The binder covers a largely acidic stretch of β-sheet on its target, along with a neighbouring helical segment and a loop bearing a proline and a phenylalanine. The target is the type I-E CRISPR-associated protein Cas6/Cse3/CasE from Corynebacterium, and the binder is a 91-residue helical miniprotein. All structures and binding outcomes here are computed predictions, and none comes from an experiment.

Target sequence: MYLHHTTIPVPKNMQYSSGNRLIMSLFGQKNGQNRSEMKILWRFEEDQGKFLVQSAQPPVFYTPGMESQEVNIQAPVTGTEVEFRITINSVRRKTGRSDGHITHRQCSQYPRSDDPFDSEAIDFVRGRLSRFFTAESIQIDYQYHRVVDGKMRTRLDTVEGIGTVSDSEKLYLALIGGVGKSKSFGSGLLTIDPL

Starting binder: MSFEEFIALWRRFRDLFLEYPALRPKLLQEFPGIKSMFLEFIVEGTPEQRRRIRRELEEFLARLRPESPEDVRLRRKVIFLLRVAEERAGR

The binder docks through helices 2 and 4. Each round makes one substitution in the parent, meaning the best design so far, and only a predicted improvement is carried forward.

## Round 1: R83I

R83I, in helix 4, is predicted to diminish binding. The binder's Arg83 lies against Phe117 in the target loop, where its long chain and flat guanidinium group suit an aromatic ring. Shorter, branched isoleucine may not fill that role, but the variant cannot be placed reliably on the target, so its contacts are unknown.

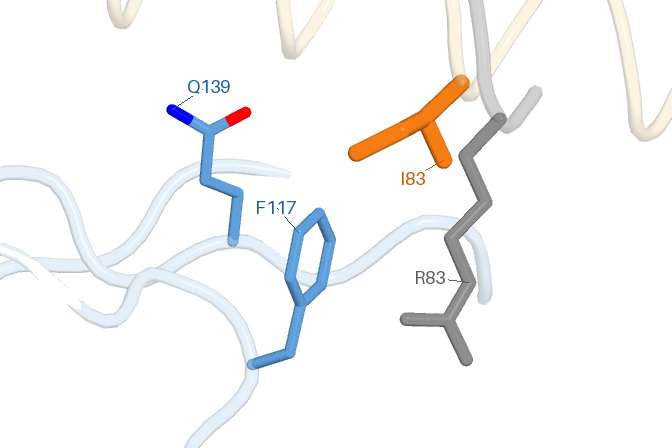
R83I near target Phe117 and Gln139, with the old side chain in gray, the new one in orange and target residues in blue. Here and below, any dashes link polar atoms that lie close in one sampled model; a bond that most other predictions lack is treated as absent in the text.

## Round 2: E40K

With E40K, the modelled interface improves, and this variant becomes the parent. Glu40 in binder helix 2 has no lasting partner, whereas lysine just grazes Leu195, the target's last residue. The binder's Arg73 also gains contact with target Asp47 and a salt bridge to Asp141, though it nears the like-charged Arg85. Swapping a negative charge for a positive one probably suits this acidic surface.

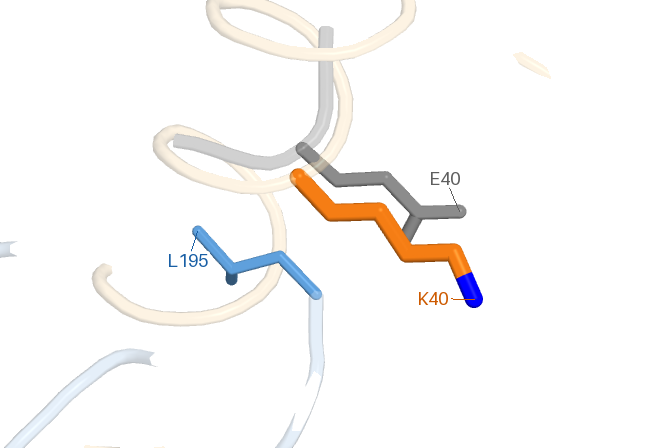
E40K beside target Leu195.

## Round 3: F80S

The F80S variant is expected to be a weaker binder. From the middle of helix 4, Phe80 spreads across the target strand formed by Ser137, Ile138 and Gln139. Serine reaches only Gln139, with which it forms a hydrogen bond. Binder Leu39 and Ile79 also lose their packing against target Ile162 and Phe117, respectively. The polar bond apparently cannot replace the ring's broad coverage.

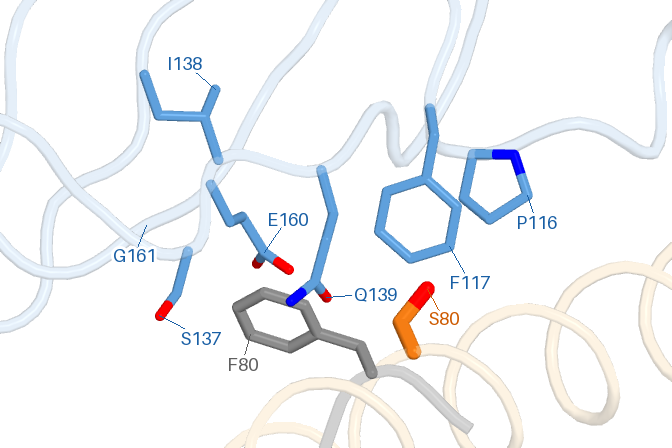
F80S with target residues including Phe117, Ser137, Ile138 and Gln139.

## Round 4: E87D

E87D makes the design less likely to bind, by the model. Either acid at this helix 4 position hydrogen-bonds to target Ser137, but aspartate is one methylene shorter. Binder Phe80 and Leu39 pick up new contacts, while Ser36 loses its hydrogen bond to target Glu83 and Leu39 leaves target Ile162. Holding Ser137 with a shorter side chain may shift the binder at the expense of helix 2.

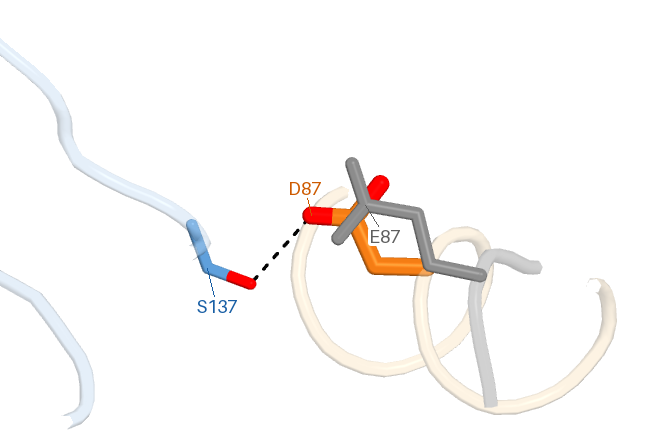
E87D next to target Ser137.

## Round 5: R83F

The modelled interface deteriorates with R83F. Phenylalanine keeps the arginine's contact with target Phe117 and adds one with Ser137, but the binder's nearby Phe80 slips off target Ile138. Since both hydrophobic replacements fall behind arginine, its charge or flexibility may matter in addition to its packing.

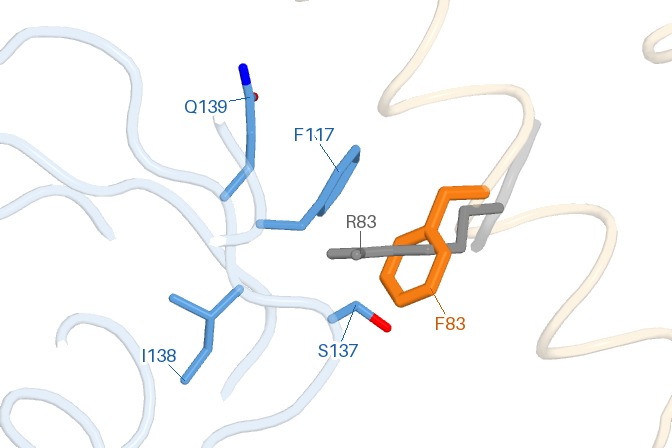
R83F among target Phe117, Ser137, Ile138 and Gln139.

## Round 6: T46S

T46S leaves predicted binding about the same, so the parent stays. This position lies in a binder loop, and neither threonine nor serine engages the target consistently. A few contacts drop out elsewhere, including that of binder Val43 with target Leu195, without an evident net cost.

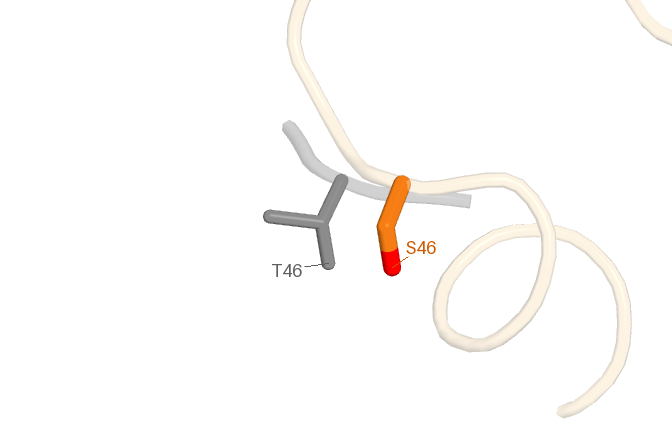
T46S, with no target residue close enough to be drawn.

## Round 7: R88E

The charge reversal R88E is predicted to diminish binding. At the end of helix 4, Arg88 forms salt bridges with target Glu81 and Glu136. Glutamate gives these up and puts a negative charge beside Glu81, so attraction turning into repulsion is the likely cause. The salt bridge from binder Arg73 to target Asp141 also goes, as does Phe80's contact with target Ile138.

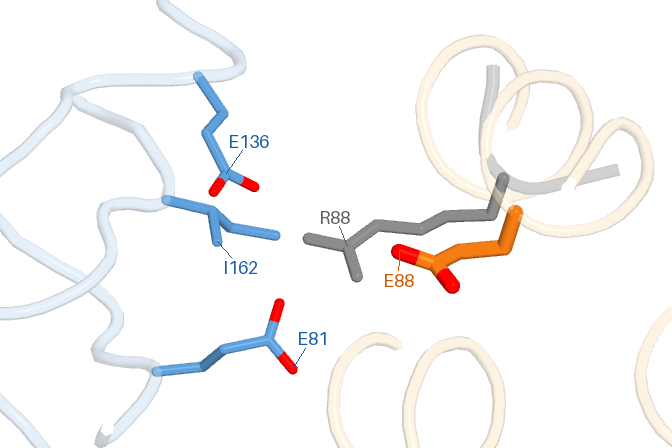
R88E with target Glu81, Glu136 and Ile162.

## Round 8: F80A

By the model, the F80A variant is less likely to bind. Alanine retains contact with target Gln139 but not with Ser137 or Ile138, and a new contact from binder Val84 to Ser137 does not compensate. Taken with serine, this suggests that a small side chain, polar or not, leaves too much of the strand uncovered.

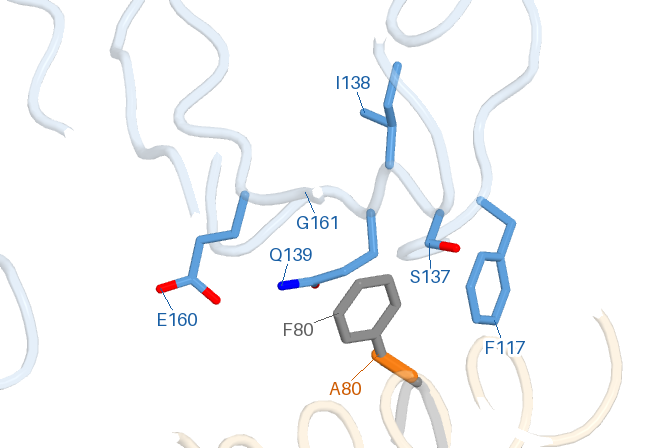
F80A with target residues including Ser137, Ile138, Gln139 and Gly161.

## Round 9: V43N

V43N is expected to give a far weaker binder. Val43 in helix 2 rests against target Leu195, while the asparagine variant has no dependable docked arrangement. A polar amide could disrupt hydrophobic packing or unsettle the helix. The Leu195 contact alone does not explain the size of the drop, since T46S loses it with little consequence.

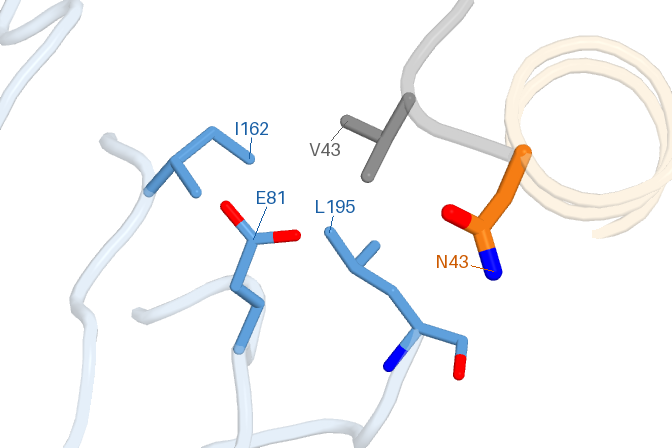
V43N near target Glu81, Ile162 and Leu195.

## Round 10: R76N

R76N is predicted to boost binding greatly, and it joins E40K in the parent. Both side chains touch Pro116 of the target loop from helix 4. Binder Lys40 now settles against target Leu195 as Val43 leaves it, while Lys35 loses its salt bridge to target Glu83 and Arg73 its packing against target Asp47. A compact, neutral residue may fit more easily beside the loop, but the contacts do not account for so large a gain.

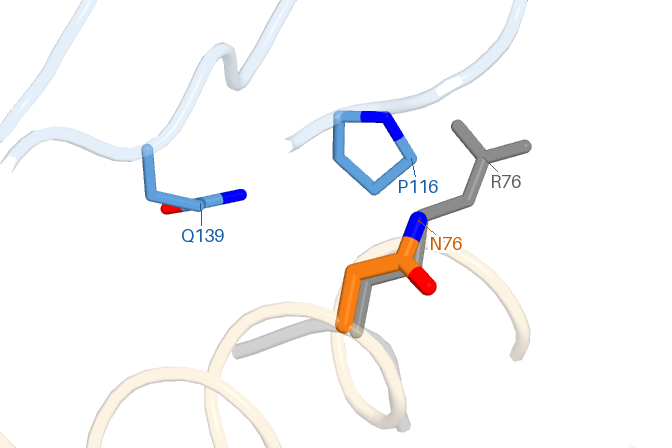
R76N beside target Pro116 and Gln139.

## Round 11: I79L

The modelled interface is essentially unchanged by I79L, which is not kept. Isoleucine and leucine both meet target Phe117 from helix 4. The ring seems to accept an aliphatic partner of this size regardless of where it branches.

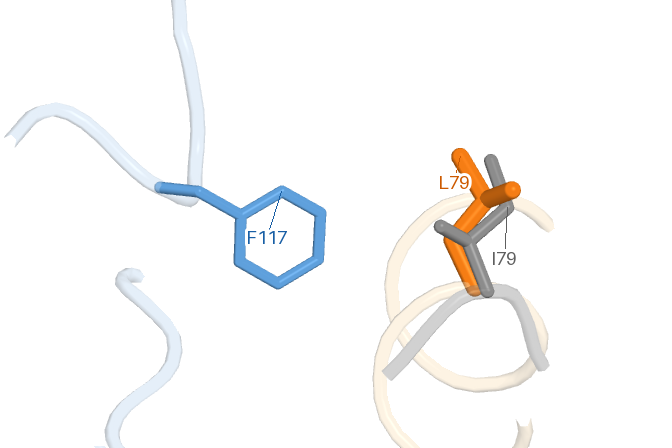
I79L next to target Phe117.

## Round 12: R73Y

With R73Y, the design is expected to be a weaker binder. In the current parent, Arg73 of helix 4 forms salt bridges with target Glu46, Asp47 and Asp141, and a hydrogen bond to the Asp141 backbone. Tyrosine touches both aspartates and hydrogen-bonds to Asp47, but carries no charge. Losing the ion pairs probably outweighs both the relief of repulsion from target Arg85 and the gains elsewhere, such as the restored bridge from binder Lys35 to target Glu83.

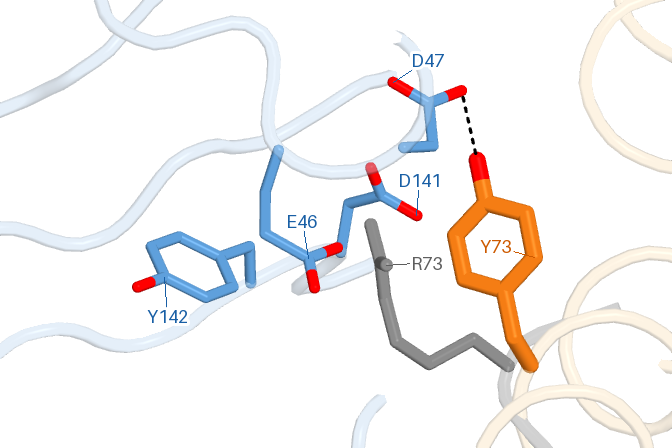
R73Y among target Glu46, Asp47, Asp141 and Tyr142.

## Round 13: E44H

E44H makes binding more likely, by the model, and is carried forward. Glu44 in helix 2 only brushes target Leu195, whereas histidine lies against it and hydrogen-bonds to its backbone. The ring offers both a packing surface and a hydrogen-bond donor, and removing an acid near the target's C-terminus may help too.

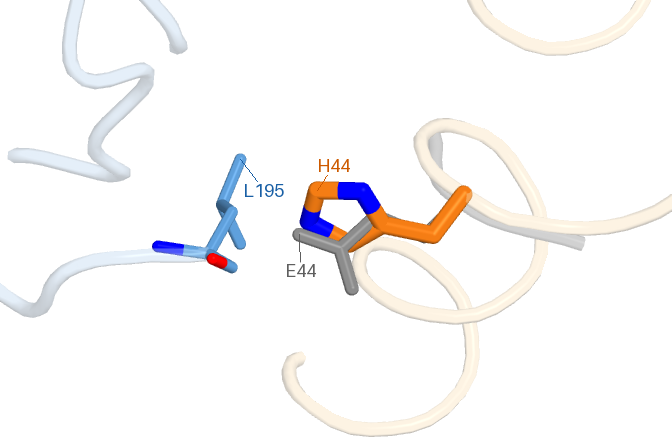
E44H beside target Leu195.

## Round 14: V84I

Predicted binding holds level with V84I, so valine stays. From helix 4, Val84 contacts target Ile162. Isoleucine preserves this and also reaches target Ser137, but the extra carbon against a small polar residue appears to add little.

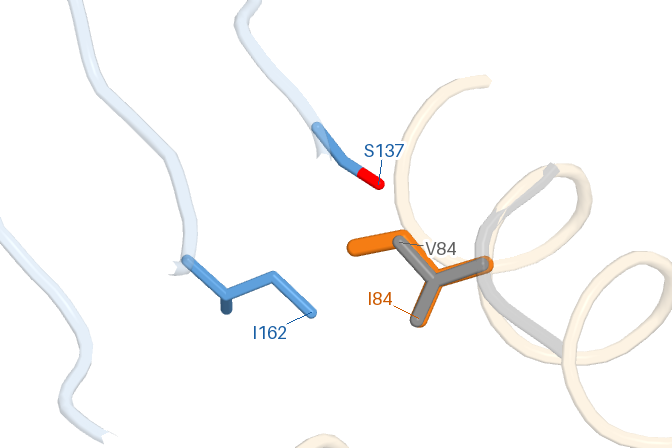
V84I with target Ser137 and Ile162.

## Round 15: I53L

The I53L variant is about as likely to bind as the parent, by the model, and is set aside. Neither residue makes a persistent target contact from helix 3, which fits a conservative exchange away from the interface.

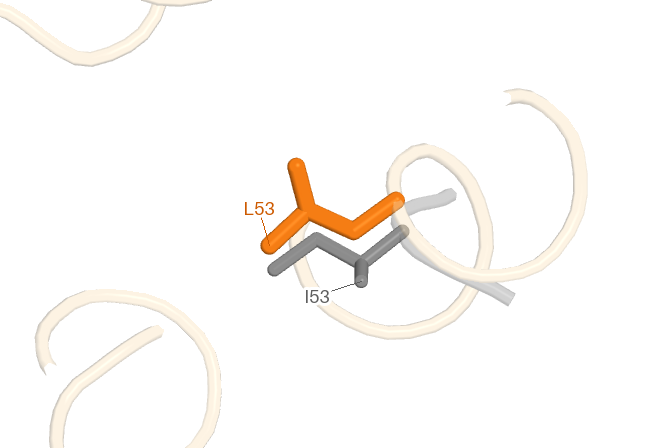
I53L, with no target residue near enough to show.

## Round 16: L28I

L28I improves the modelled interface and is kept. Leu28 in helix 2 has no regular contact with the target, while isoleucine leans on target Asp47. Binder Arg73 moves away from target Arg85 but also gives up its salt bridge and backbone hydrogen bond to Asp141. The gain could come from the added packing, the reduced repulsion or both.

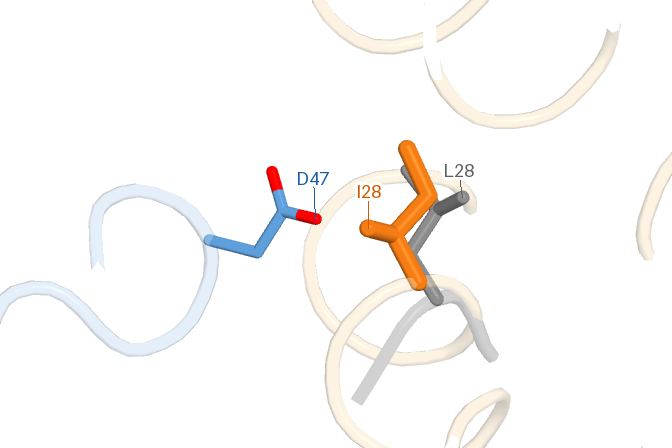
L28I next to target Asp47.

## The final design

The best design overall carries L28I/E40K/E44H/R76N. It has a confidently modelled interface and is expected to be a far stronger binder than the start.

Final sequence: MSFEEFIALWRRFRDLFLEYPALRPKLIQEFPGIKSMFLKFIVHGTPEQRRRIRRELEEFLARLRPESPEDVRLRNKVIFLLRVAEERAGR

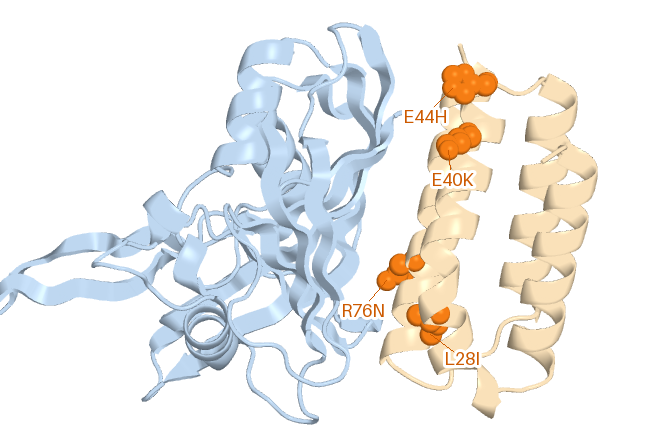
The final complex, with the target in pale blue, the binder in pale orange and side chains that differ from the start as orange spheres.

## What this target wants

The predictions favor positive side chains facing the target's acids. Binder Arg73 pairs with target Glu46 and Asp47, and binder Arg88 with target Glu81 and Glu136. The binder's Lys35 and Lys77 also bridge to target Glu160, though neither is varied here.

Along binder helix 4, they favor a large ring at 80 to cover the target strand from Ser137 to Gln139, arginine at 83 against target Phe117, and the full reach of glutamate at 87. Asparagine is much preferred to arginine at 76, beside target Pro116, while positions 79 and 84 tolerate similar aliphatic residues. On helix 2, the preferred set is isoleucine at 28 by target Asp47, with Lys40, Val43 and His44 near the target's C-terminus.

By the same predictions, the things to avoid in the binder are acids at 40, 44 and 88, small residues at 80, hydrophobic replacements at 83, tyrosine at 73, aspartate at 87 and, above all, asparagine at 43.